Side-chain swaps in a minibinder against carbamoyl-phosphate synthase

The target is carbamoyl-phosphate synthase (glutamine-hydrolyzing) from Eubacteriales, possibly a single domain of it.

Target sequence: MGIAKTFPDALYKGIIATGIKLPKKGGAILMTVRDTDKPELIQLAEEFEKLGFELYATGKTANMLNNQGIATNAVKKIGEGEPNLLDLIESGKISLIINTPTKGRKPERDGFKIRRKAVEMSIPCLTSLDTARAVLECIKLGKNEKDLGVLDLSVFNN

Starting binder sequence: DENLSDERIEELAREFIKIFNRYKKDGGKPSRRKIRREMKEVAKRFGKYGKIFFNLFEDFMPYVQ

All structures and effects described here are computed predictions, and none has been checked by experiment.

The first mutant of the starting template is A13L+Y49V. Binder A13 rests on target A10, while binder Y49 lies against target I3, A4 and F7 and hydrogen-bonds to the A4 backbone. Computed binding goes down. The mutant has no reliable placement on the target. Leucine may crowd a spot suited to alanine, or valine may be too short, but the two effects cannot be separated.

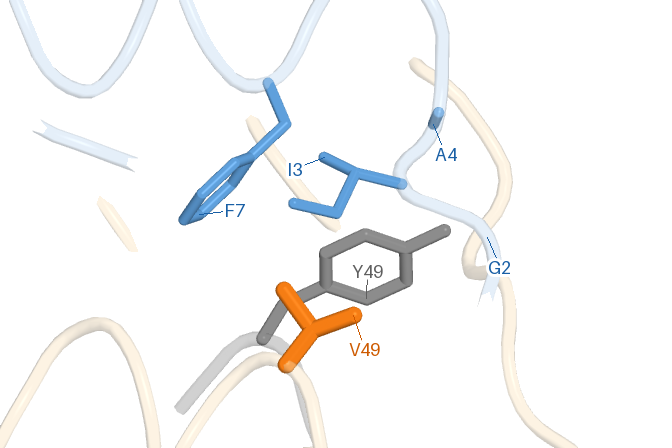
Y49V near target G2, I3, A4 and F7, with the old side chain in gray, the new one in orange and target residues in blue. Here and below, any dashes link polar atoms that lie close in one sampled model; the text follows the consensus of the predictions, so the two can differ.

In F20W+Y63R, the original F20 touches target T18 and I20, and Y63 covers target V119, S122, I123 and P124, with a hydrogen bond to the I123 backbone. Predicted binding is about the same, and the template stays. The binder shifts: W20 touches target T18 and bonds to the A17 backbone, R63 finds no stable partner, and binder D59 loses its bonds to target T127. New contacts from binder F53 and F60 may offset the losses.

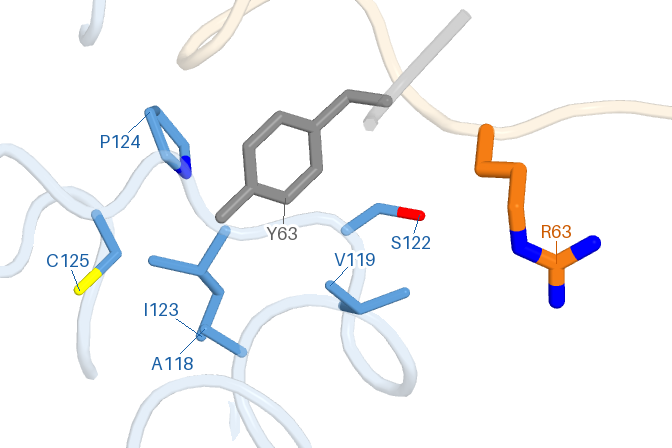
Y63R near target V119, S122, I123 and P124.

K48I+F53N alters two residues of binder helix 3. K48 touches target M1 and I3 and bonds to the G2 backbone, while F53 sits against target F7 and L11. The result is a predicted loss, with no dependable bound structure. A small polar asparagine seems a poor match for those hydrophobic side chains, although K48I may contribute.

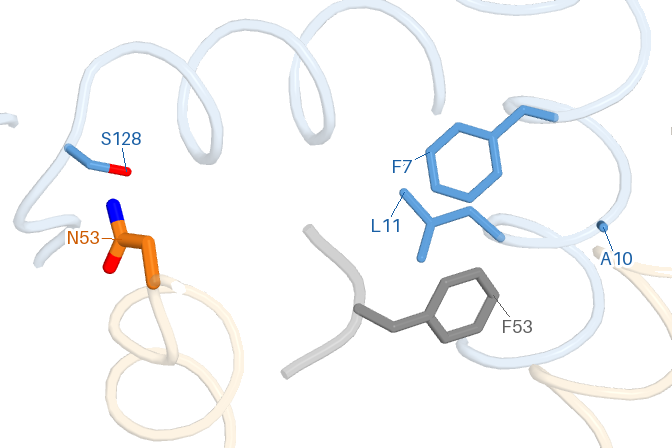
F53N, overlaid on the template's pose, near target F7, A10 and L11.

Y49K replaces the tyrosine that contacts target I3, A4 and F7. This brings a predicted gain, and the mutant becomes the template. K49 keeps only the contact with target F7, plausibly through its hydrocarbon stem, and binder K48 loses its bond to target G2. The contacts do not explain the gain, but the tyrosine's hold on the target's N-terminus appears dispensable.

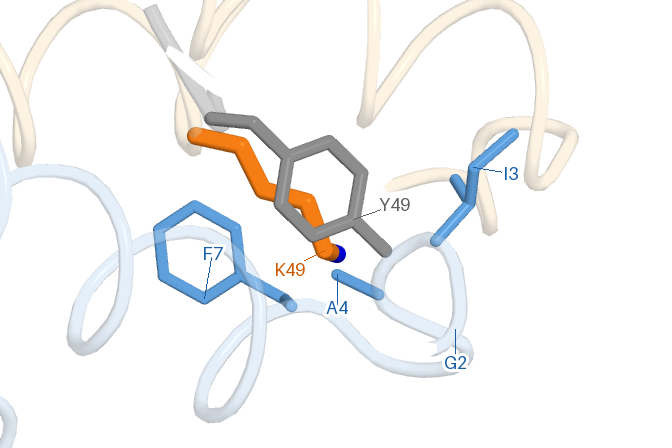
Y49K near target G2, I3, A4 and F7.

Y63F removes the hydroxyl from the ring that lies on target V119 and S122 to P124 and bonds to the I123 backbone. Computed binding falls, and the binder's position becomes uncertain. The hydroxyl probably anchors the ring in this pose. It is not required in every setting, since F20W+Y63R holds level in a shifted pose without it.

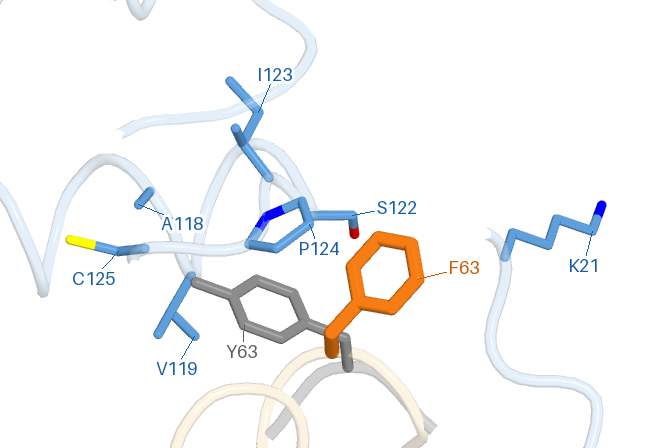
Y63F near target V119, S122, I123, P124 and C125.

F20T puts a small polar residue in place of the helix 1 ring that meets target T18 and I20. A predicted loss follows, and no trustworthy pose emerges. Together with the tolerance of tryptophan in the earlier double mutant, this suggests that the position needs a large nonpolar surface.

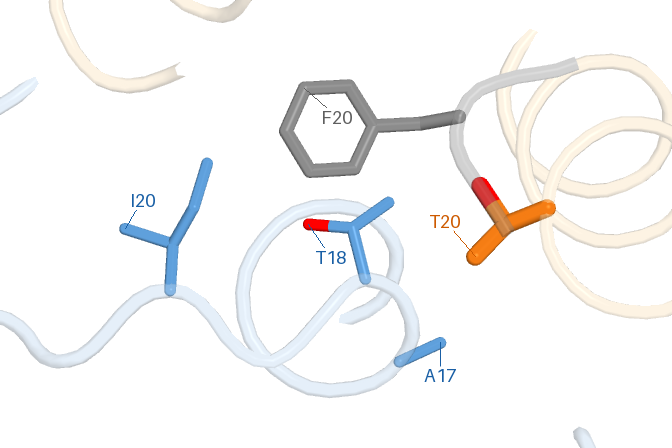
F20T near target A17, T18 and I20.

K48R changes a lysine that, in the current template, only grazes target D130. Computed binding is essentially unchanged, and the swap is not kept. R48 forms a salt bridge with target D130, while binder F60 loses contact with target L126. An ion pair at the rim may add little because water competes for both charges.

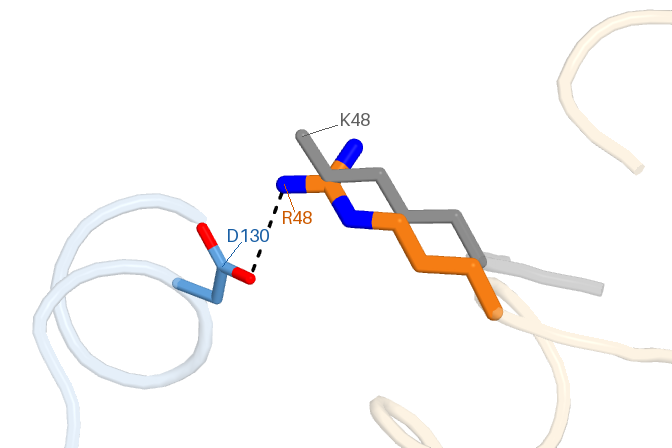
K48R beside target D130.

In E10W+K24H, the original E10 lightly brushes target I3, A4 and K13, and K24 hydrogen-bonds to the target T18 backbone. Computed binding goes down, leaving no well-defined complex. Histidine may be too short to make the lysine's bond, and tryptophan gives up a charge that complements target K13. Either could be responsible.

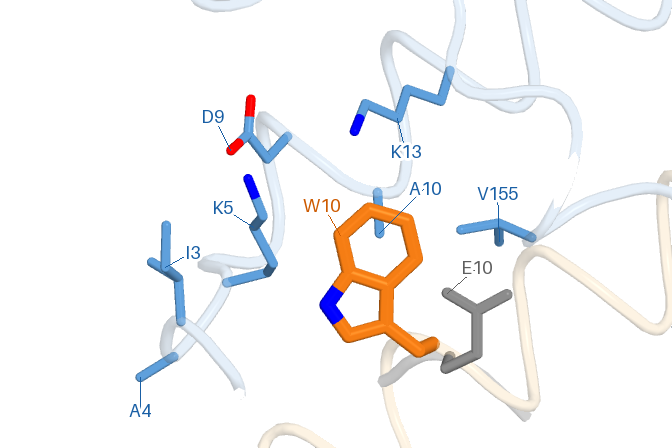
E10W near target I3, A4 and K13.

K48Y places an aromatic ring at the lysine that skims target D130. The outcome is a predicted loss. Y48 makes only marginal contact with target F7, binder K49 leaves F7, and binder F57 leaves target T18 and I20. Binder F60 and Y63 pick up contacts, but these apparently do not repay the disturbed packing.

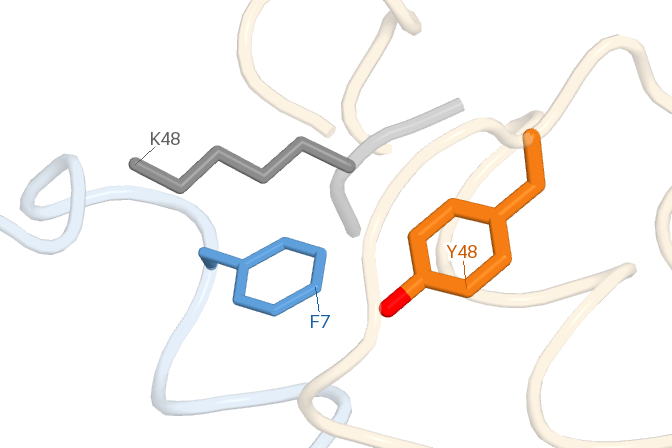
K48Y near target F7, with the earlier binder overlaid on the new pose.

F60Q exchanges a ring that rests on target I20, P124 and L126 for a polar amide. Computed binding goes up, and this mutant is the new template. Q60 still touches target I20 and adds a hydrogen bond to the C125 backbone. Binder D59 moves its packing from target L126 to T127, and binder I17 and Y63 each give up a peripheral contact. The target loop offers backbone polar groups, which may suit an amide better than a ring.

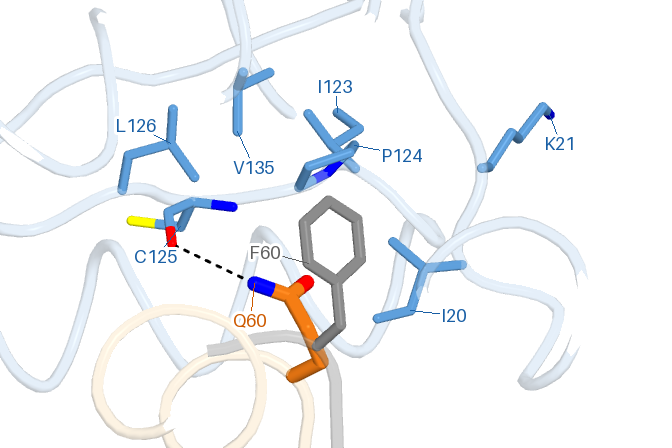
F60Q near target I20, P124, C125 and L126.

N21E alters an asparagine that touches target T18 and hydrogen-bonds to the A17 backbone. The predicted loss is large. E21 holds no lasting contact, and binder I17 and K24 both lose their hold on target T18. The likely reason is that the asparagine donates a hydrogen bond to a backbone carbonyl, which a negatively charged glutamate cannot do.

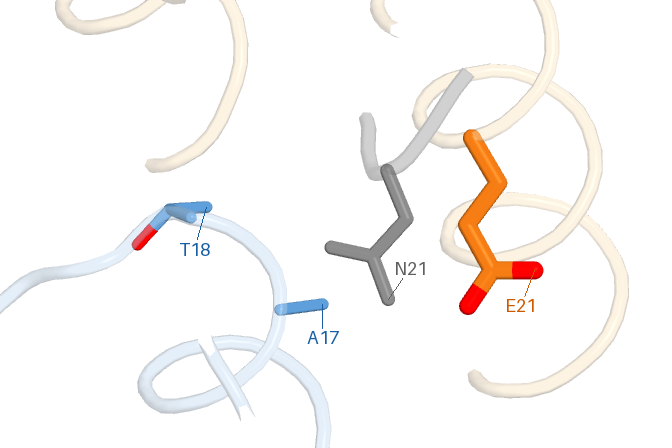
N21E near target A17 and T18.

L56S shortens a helix 3 residue that sits among target L11, I15 and T131. Computed binding drops sharply, and the binder has no convincing placement. Serine probably leaves a cavity and puts a hydroxyl in the hydrophobic center of the interface.

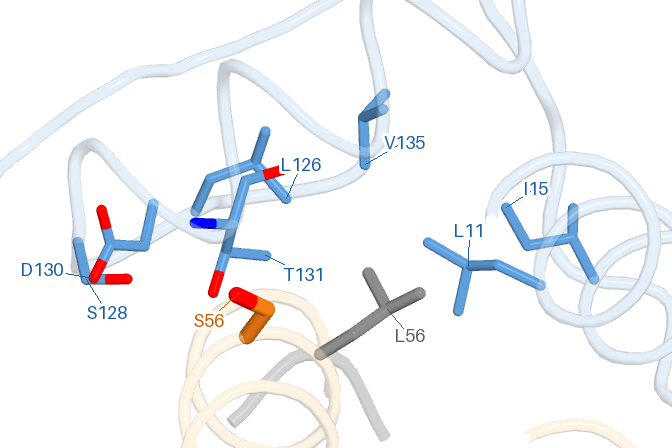
L56S, overlaid on the template's pose, near target L11, I15 and T131.

I17L+K48R pairs the earlier arginine swap near target D130 with a change to I17, which lies along target K13, G14, A17 and T18. The mutant shows a large predicted loss and no reliable pose. K48R alone is neutral on an earlier template, so suspicion falls on I17L, although it is not tested separately. The flat helical surface at target G14 may fit isoleucine's branching better than leucine's.

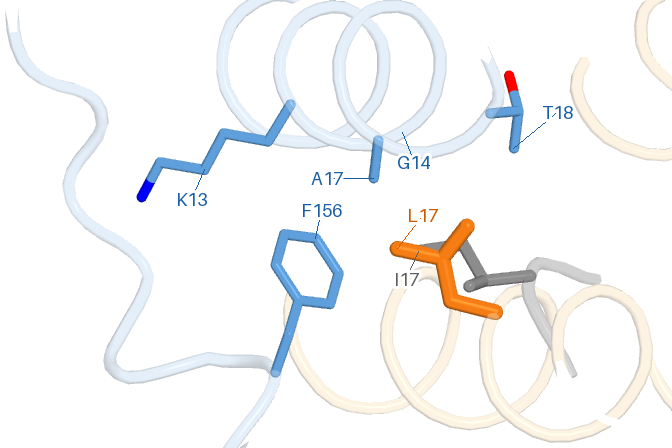
I17L near target K13, G14, A17 and T18.

F53M substitutes a flexible chain for the ring against target F7 and L11. Computed binding goes down steeply. M53 retains only target L11, binder N21 loses target A17 and T18, and binder D59 loses its bond to the target T127 backbone. The rigid ring seems to seat both binder helices, so hydrophobicity alone may not be enough here.

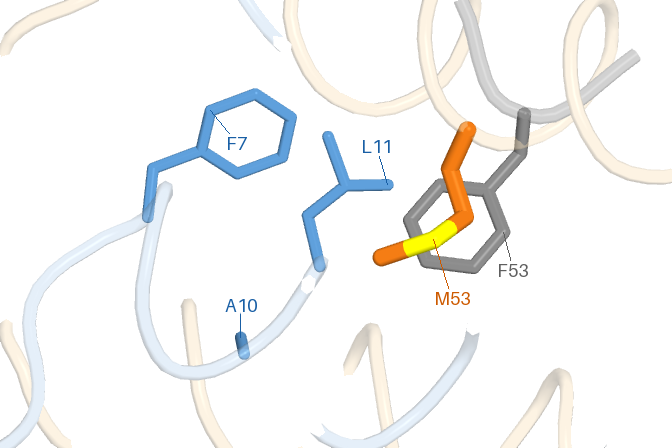
F53M near target F7, A10 and L11.

D6P+I9L changes the early part of helix 1, where D6 touches and hydrogen-bonds to target T6, and I9 contacts target T6 and F7. A large predicted gain results, and both swaps enter the template. P6 only brushes target I3, A4 and K5. L9 keeps the isoleucine's contacts and adds target A10, which binder F53 now reaches too. Leucine may fill this spot better, and proline may stabilize the start of the helix, but neither swap can be credited alone.

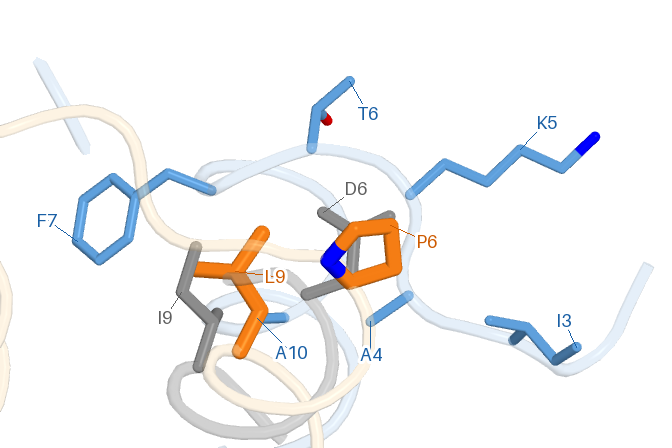
D6P+I9L near target I3, A4, K5, T6, F7 and A10.

N55H enlarges a residue that makes only faint contact with target S128 and T131. The predicted loss is large, and the bound arrangement is no longer well defined. The sparse original contacts do not account for this, though the imidazole ring may lack room.

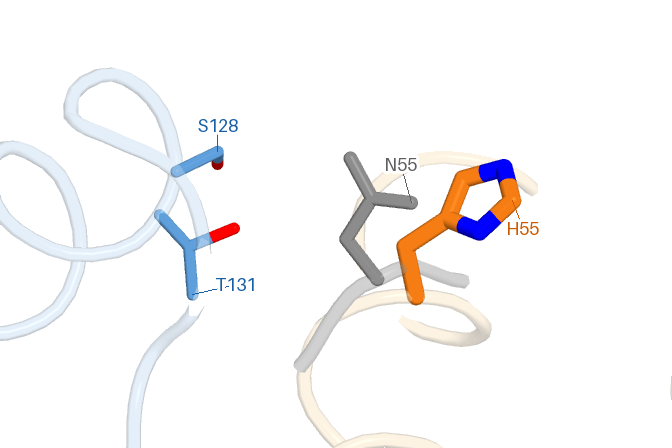
N55H near target S128 and T131.

The best design overall carries D6P+I9L+Y49K+F60Q. Its predicted binding is far better than that of the starting binder, and its interface is modelled with confidence.

Final binder sequence: DENLSPERLEELAREFIKIFNRYKKDGGKPSRRKIRREMKEVAKRFGKKGKIFFNLFEDQMPYVQ

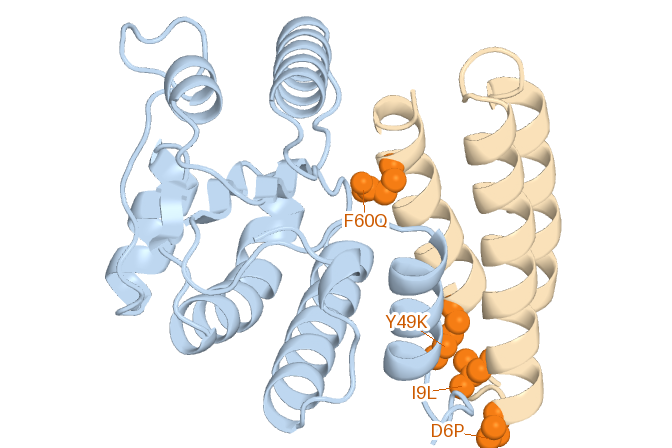
The final complex, with the target in pale blue, the binder in pale orange and the side chains that differ from the start as orange spheres.

The predictions favor a closely fitted hydrophobic core against target F7, A10, L11, G14, I15 and T18. On the binder, this means an aromatic ring at 53, leucine at 56, a large nonpolar residue at 20 and probably isoleucine at 17, with A13 and F57 completing the surface. Proline at 6 and leucine at 9 are favored as a pair, and lysine is preferred to tyrosine at 49.

Around that core, the predictions favor side chains that hydrogen-bond to the target backbone: binder N21 to target A17, K24 to T18, D59 to T127, and Y63 to I123 and C125. Glutamine is preferred to phenylalanine at 60, although in the final model it retains only its contact with target I20. The changes to avoid are smaller or more flexible residues in the core, a negative charge at 21, phenylalanine at 63, tyrosine at 48 and histidine at 55. An added salt bridge to target D130 brings no predicted benefit.